Nanobody designs against a gammaproteobacterial phosphoribosyl-dephospho-CoA transferase

Target sequence: MTQPPVQVALQLSQQPWPWSWGITGSTGYALATGIPVIHADSDLDLLIRAPQPLSPDAFAAWQAQLSRALCRADTQVDTPEGGFALAEWLRDGKTLLKTRRGPRLVTDPWHREA

Starting nanobody, numbered sequentially along the chain like the target: QVQLVESGGGLVQAGGSLRLSCTASGRTSSIAQVAWFRQAPGKEREFLATVNWSGGSTYYMDSVKGRFTISRDKGKNTVYLQMDSLKPEDTAVYYCTAFVRDGYIQLYWGQGTQVTVSS

Predicted complex (target, then binder):
Amino acid sequence: MTQPPVQVALQLSQQPWPWSWGITGSTGYALATGIPVIHADSDLDLLIRAPQPLSPDAFAAWQAQLSRALCRADTQVDTPEGGFALAEWLRDGKTLLKTRRGPRLVTDPWHREA
Amino acid sequence: QVQLVESGGGLVQAGGSLRLSCTASGRTSSIAQVAWFRQAPGKEREFLATVNWSGGSTYYMDSVKGRFTISRDKGKNTVYLQMDSLKPEDTAVYYCTAFVRDGYIQLYWGQGTQVTVSS
Repeated sequence: MTQPPVQVALQLSQQPWPWSWGITGSTGYALATGIPVIHADSDLDLLIRAPQPLSPDAFAAWQAQLSRALCRADTQVDTPEGGFALAEWLRDGKTLLKTRRGPRLVTDPWHREA
Repeated sequence: QVQLVESGGGLVQAGGSLRLSCTASGRTSSIAQVAWFRQAPGKEREFLATVNWSGGSTYYMDSVKGRFTISRDKGKNTVYLQMDSLKPEDTAVYYCTAFVRDGYIQLYWGQGTQVTVSS
């Protein structure tokens, strides 16, 4: 079969998730350029587009599947307010949100400041 | 925003041939790669072959090299898998997958088409 990062992404893609998501980083570049490489790439970088708050159970299920994966995987979640690392938010109940105005420590990444 | 429909599956005797089709619709200009996979009962989905959408270059797993041929017709938004010298072990649901650019790589799957090879 293919290298571990692609295999993990394919396994993720065989389940329904309540969000649009995809592959970024070096694995994403290889797929975009049409190079179907057969070599071990150690990490998988993933992006979830989350324009609205979504089920915490679904985020936890996603992260639990990645914790069992054959390679290390990092998930960024993009909200209208900015991007954040999923594992950090799930672990700590708060995360550093990368906003257009700079980083901001938040508990609710979808909350708009007035 | 890309939909894929496979067709051409069916029952065939060992040694026979089938040609599968995968027709894409929607935002087909963003397709980077199209691949064929198969899944036999009780097994994981297996990668078989891929074709670069724009340039037409191909790659095959050793298990199907020489027996299967992937091709595409951009005018019809269709990818084909020609399967020759079929064996009972080739019995599976065959899926096409599109790898689509949208700031990152999204994967889209078809619903699959059953191929059954009788001995």

All structures here were modeled, so every effect on binding is a prediction and not a measurement.

1. The F99L replacement in CDR3 gave a poorer predicted binder than the starting design, which remained the reference. Leucine rested against target Leu31, as phenylalanine had. Elsewhere, binder Gln33 gained a hydrogen bond to the backbone of target Thr33, but binder Leu107 lost its packing on target Leu10 and Ser13. The smaller side chain may have let the loop settle differently, at a cost to that packing.

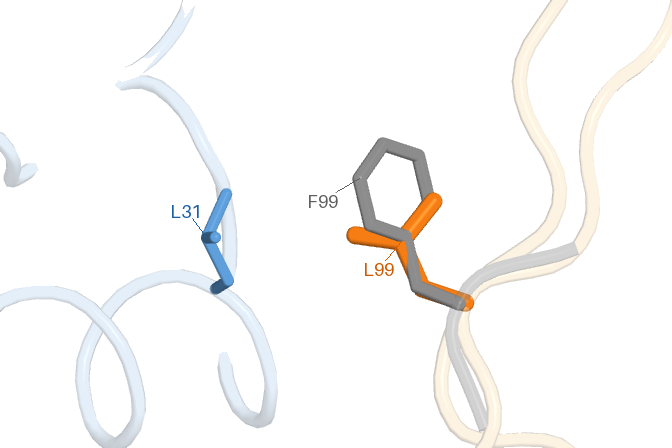
F99L beside target Leu31, with the old side chain in gray, the new one in orange and target residues in blue. These views use one predicted model apiece and draw its polar contacts as dashes; a bond that most other predictions lack is treated as absent in the text.

2. With Y104F, also in CDR3, the design was a better predicted binder and became the reference. Tyrosine had lain against target Trp21, Gly22, Thr24, Leu47 and Arg49, mostly strand residues. Phenylalanine kept all of these but Thr24, and binder Gln106 gained a hydrogen bond to target Ser20. The tyrosine hydroxyl had made no hydrogen bond to the target, so removing it probably spared the cost of partly burying a polar group while preserving the ring's fit.

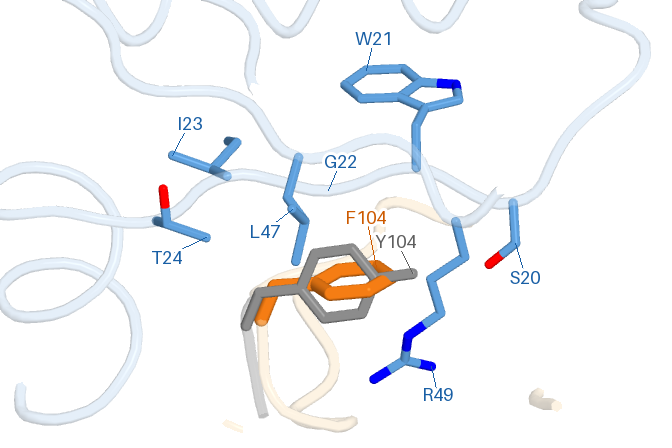
Y104F among target Trp21, Gly22, Thr24, Leu47 and Arg49.

3. Predicted binding was about the same after R101V, and the reference was kept. This CDR3 arginine had donated a hydrogen bond to the backbone of target Ala32, whereas valine packed against the same residue. Either the small nonpolar contact made up for the bond, or neither mattered much.

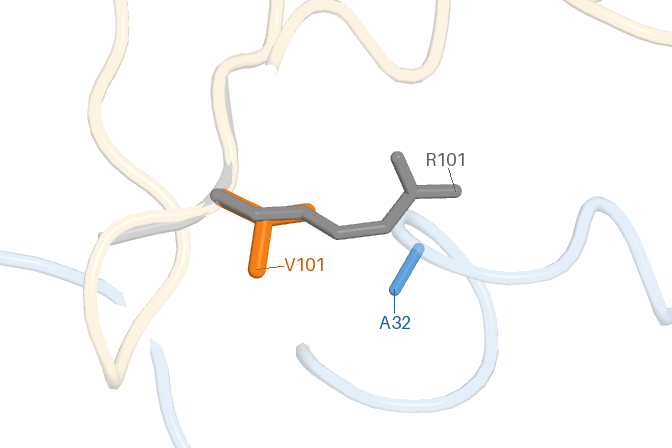
R101V next to target Ala32.

4. I105Q made a much poorer predicted binder and was dropped. In the reference, CDR3 Ile105 formed a main-chain hydrogen bond with target Ile23 and packed against that residue and the helical Gly28, Leu31 and Ala32. The glutamine design could not be placed reliably on the target, so its contacts were unknown. A polar amide was probably ill suited to this nonpolar spot between strand and helix.

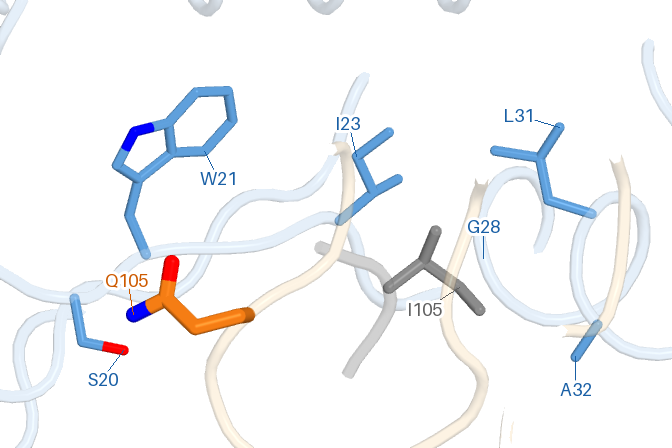
I105Q laid onto the earlier design's pose, near target Ile23, Gly28, Leu31 and Ala32.

5. The design carrying F104Q was a far poorer predicted binder than the reference. The phenylalanine ring had covered target Trp21, Gly22, Leu47 and Arg49, and with glutamine no dependable binding arrangement emerged. Glycine leaves room on a strand's surface for a flat ring to lie close, and a flexible polar chain probably could not fill that space as well. Phe104 stayed.

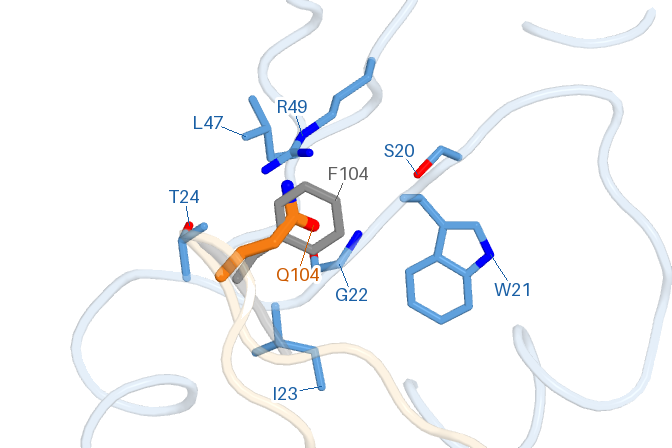
F104Q with target Trp21, Gly22, Leu47 and Arg49.

6. T50Y, in CDR2, yielded neither a better nor a poorer predicted binder and was not carried forward. Threonine had made no consistent contact with the target, while the longer tyrosine reached target Met1. Chain ends are often mobile, which may be why the added packing brought no clear benefit.

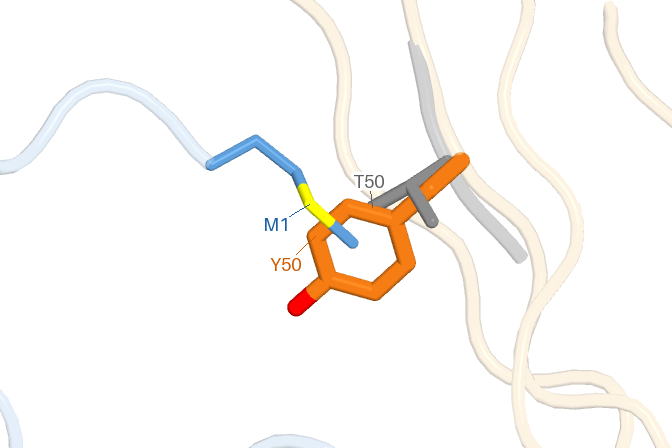
T50Y near target Met1.

7. A much poorer predicted binder came from F104N, leaving the reference unchanged. As with glutamine, the model found no trustworthy placement, where phenylalanine had packed on target Trp21, Gly22, Leu47 and Arg49. Amides of different lengths had now fared alike, suggesting that the problem was the loss of a broad nonpolar face more than side-chain reach.

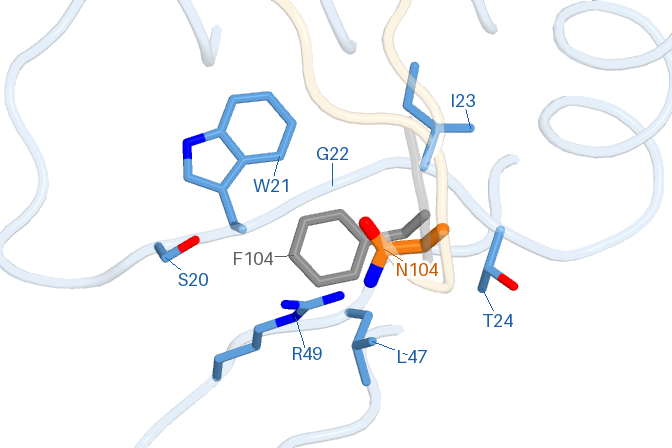
F104N with target Trp21, Gly22, Leu47 and Arg49.

8. In CDR1, Q33I produced a far poorer predicted binder and was set aside. Glutamine had only grazed target Ala30, Leu31 and Gly34. Isoleucine packed on target Leu31, while binder Leu107 lost its contact with target Leu10. These changes did not readily explain so large a drop. One possibility was that a branched hydrocarbon suited the end of this helix badly, since it cannot hydrogen bond to exposed backbone carbonyls.

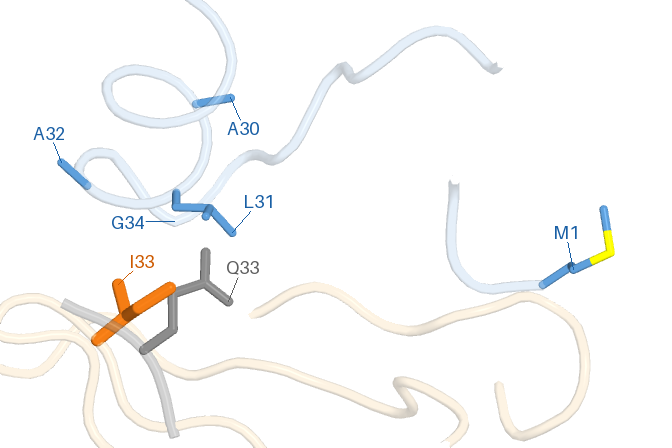
Q33I near target Ala30, Leu31 and Gly34.

9. Q106I in CDR3 also left the design a much poorer predicted binder, so Gln106 was retained. Glutamine had hydrogen bonded to Ser20 in a target loop, whereas isoleucine merely brushed target Ser20 and Trp21. The replacement gave up a polar interaction with little packing in return, and branching close to the backbone may also have disturbed this closely engaged stretch of CDR3.

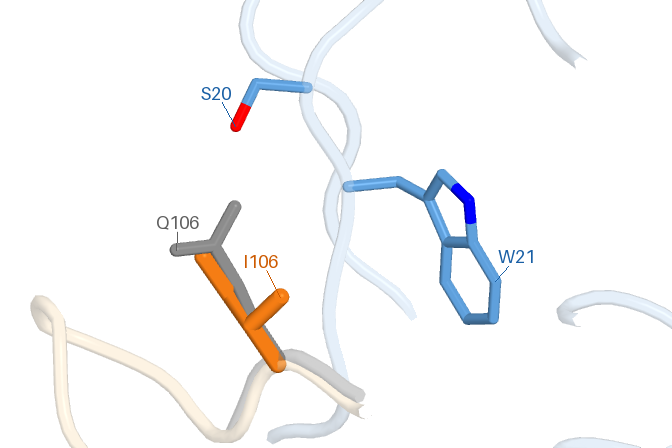
Q106I beside target Ser20 and Trp21.

10. Q33R gave a better predicted binder, and this design, which also carried Y104F, became the reference. Where glutamine had made only glancing contacts, arginine hydrogen bonded to the backbone of target Leu31. Framework Arg45 of the binder also gained a hydrogen bond to target Gln14, while binder Ile105 lost its packing on target Ile23. Carbonyls near a helix's C-terminal end often lack partners, and a long, positively charged donor probably suited them.

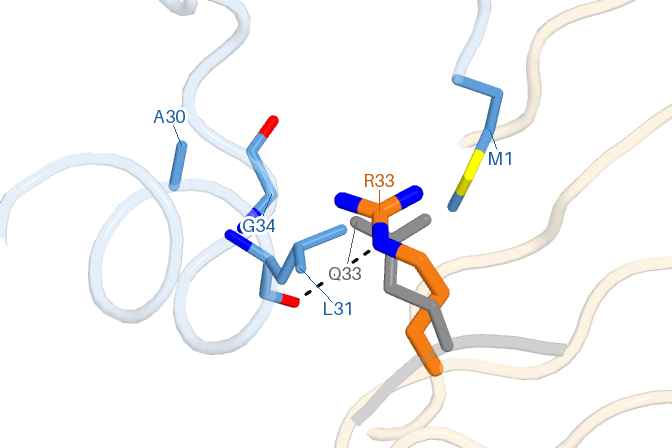
Q33R near target Ala30, Leu31 and Gly34.

11. Adding N52L in CDR2 made a better predicted binder, and the replacement joined Y104F and Q33R in the reference. Asparagine had scarcely reached target Thr33. Leucine packed against both Thr33 and Gly34, where the target helix gives way to a loop. The gain plausibly came from turning a marginal polar contact into a close nonpolar one, helped by the threonine's methyl group and the glycine's lack of a side chain.

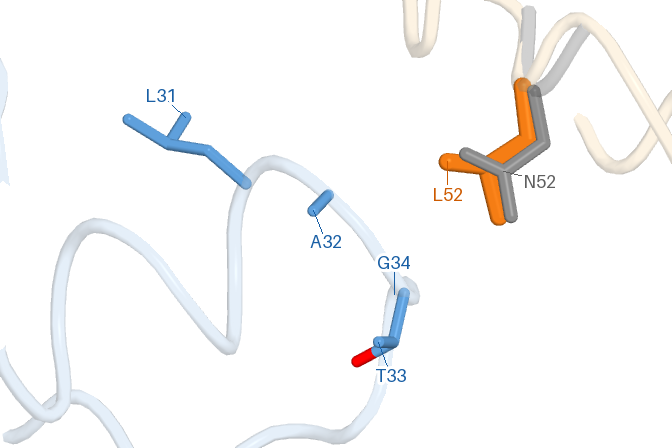
N52L against target Thr33 and Gly34.

12. The F104W design was a poorer predicted binder and was not kept. Tryptophan still lay on target Gly22, Leu47 and Arg49 but lacked phenylalanine's contact with Trp21. Binder Asp102 lost both its salt bridge and its main-chain hydrogen bond to target Arg49, although binder Arg101 gained packing on target Ala32. The larger ring appeared to shift the neighboring loop residues, so size mattered here as well as aromatic character.

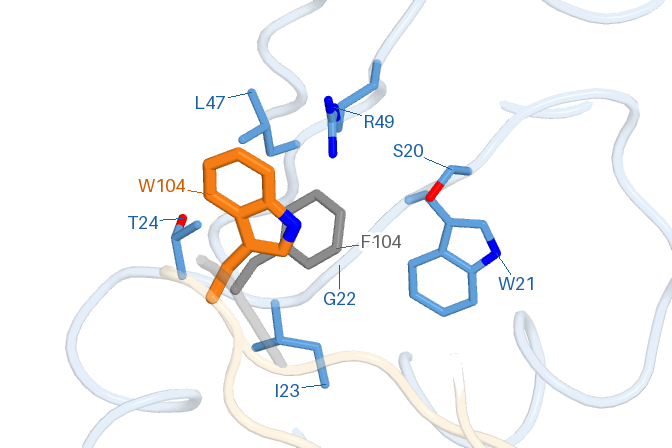
F104W among target Trp21, Gly22, Leu47 and Arg49.

13. Although it preserved the charge, R33K gave a poorer predicted binder, and arginine stayed. In the current reference, binder Arg33 packed on target Met1 and hydrogen bonded to the backbone of target Ala30 and Leu31. Lysine packed on Met1 and Leu31 without those bonds. New packing of binder Arg101 on target Ala32 and binder Ile105 on target Leu31 did not compensate. Arginine's advantage probably lay in its guanidinium group, which can span neighboring carbonyls.

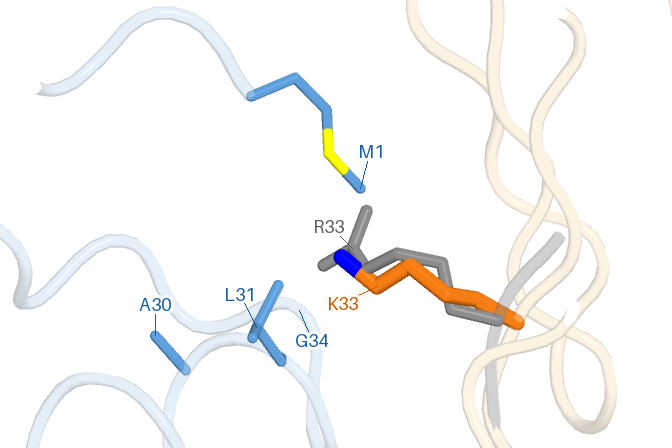
R33K with target Met1, Ala30 and Leu31.

14. L107F in CDR3 resulted in a far poorer predicted binder, so the reference stood. Leucine had fitted between the target's helical Leu10 and Ser13 and its strand residue Ile23. Phenylalanine touched all of them and reached target Ala9 too, so lost contacts did not account for the result. The rigid ring may have been too bulky for a space that leucine already filled.

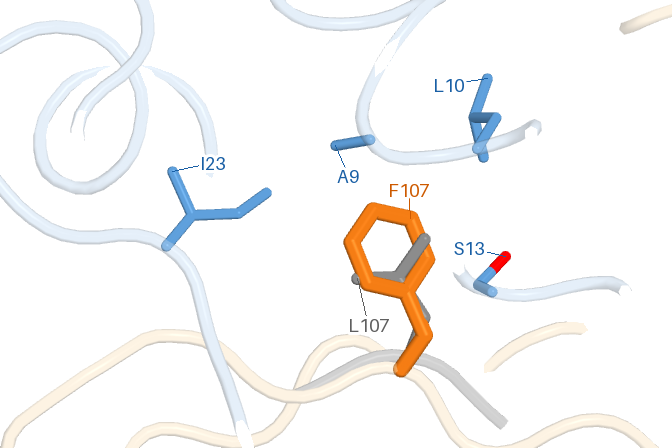
L107F among target Ala9, Leu10, Ser13 and Ile23.

15. With L52R the design was a poorer predicted binder, and leucine was retained. Arginine kept the packing on target Thr33 and added a hydrogen bond to its backbone, but lost leucine's contact with target Gly34. Binder Ile105 gained packing on target Leu31. Taken with the original asparagine, this suggested that compact nonpolar cover of Thr33 and Gly34 was worth more than a polar group here.

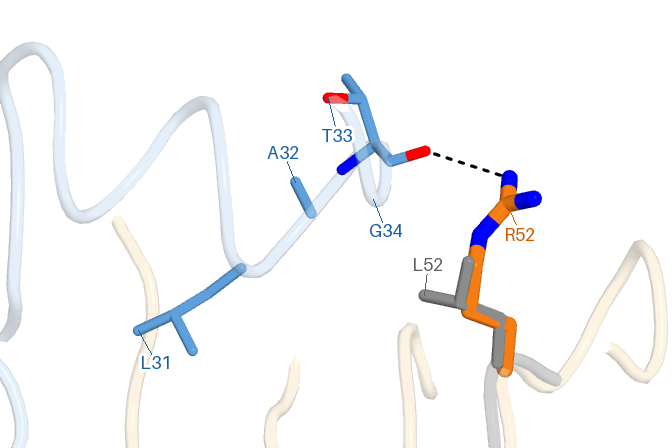
L52R beside target Thr33 and Gly34.

16. I105V was a comparable predicted binder and did not displace the reference. Valine preserved the main-chain hydrogen bond to target Ile23 and the packing on target Gly28. It lost isoleucine's contact with target Ala32, which binder Arg101 picked up. In contrast to glutamine, a slightly smaller side chain was tolerated, probably because it remained nonpolar and β-branched, a shape that favors an extended backbone.

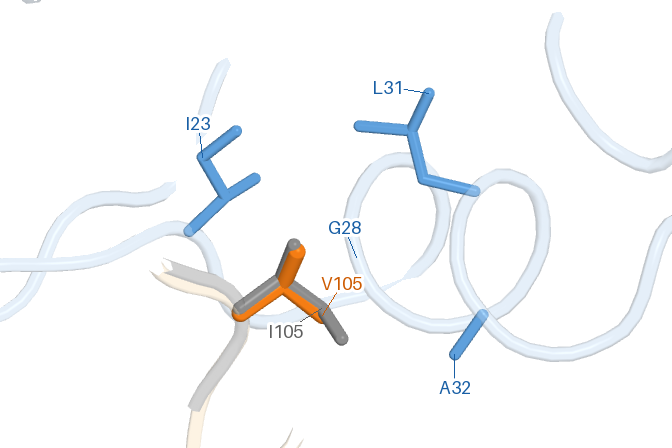
I105V near target Ile23, Gly28 and Ala32.

The best design overall was design 11, combining Q33R, N52L and Y104F. It was a far better predicted binder than the starting nanobody, and its interface was modeled with confidence.

Final sequence: QVQLVESGGGLVQAGGSLRLSCTASGRTSSIARVAWFRQAPGKEREFLATVLWSGGSTYYMDSVKGRFTISRDKGKNTVYLQMDSLKPEDTAVYYCTAFVRDGFIQLYWGQGTQVTVSS

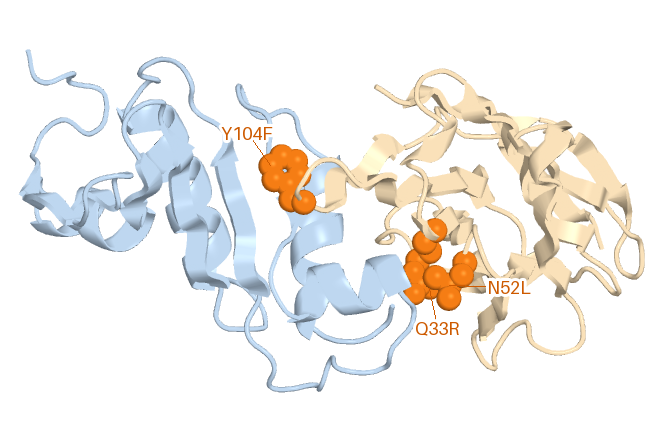
The whole final complex, with the target in pale blue, the binder in pale orange and the side chains changed by Q33R, N52L and Y104F as orange spheres.

The predictions favored a binder whose CDR3 lay along the target strand from Trp21 to Ile23, with closely sized side chains. Binder position 104 did best with phenylalanine over target Trp21, Gly22, Leu47 and Arg49. Position 105 suited isoleucine or valine, its backbone bonded to target Ile23. Glutamine at 106 supplied a hydrogen bond to target Ser20, and leucine at 107 fitted against target Leu10, Ser13 and Ile23. Phenylalanine was preferred to leucine at 99, beside target Leu31.

Around the end of the target helix at Ala30 to Thr33, the models favored arginine at binder position 33 to bond with the backbone, and leucine at 52 to cover target Thr33 and Gly34. Binder Asp102 paired with target Arg49, and framework Phe37, Arg45 and Trp109 met the target helix bearing Leu10, Ser13 and Gln14, although none of these binder residues was varied. Positions 50 and 101 were indifferent to the replacements tried.

The predictions weighed most heavily against amides at 104 or 105, isoleucine at 33 or 106, and phenylalanine at 107. They also disfavored tryptophan at 104, lysine in place of Arg33 and arginine in place of Leu52. Overall, they favored snug nonpolar packing with well-placed hydrogen bonds over added bulk or charge alone.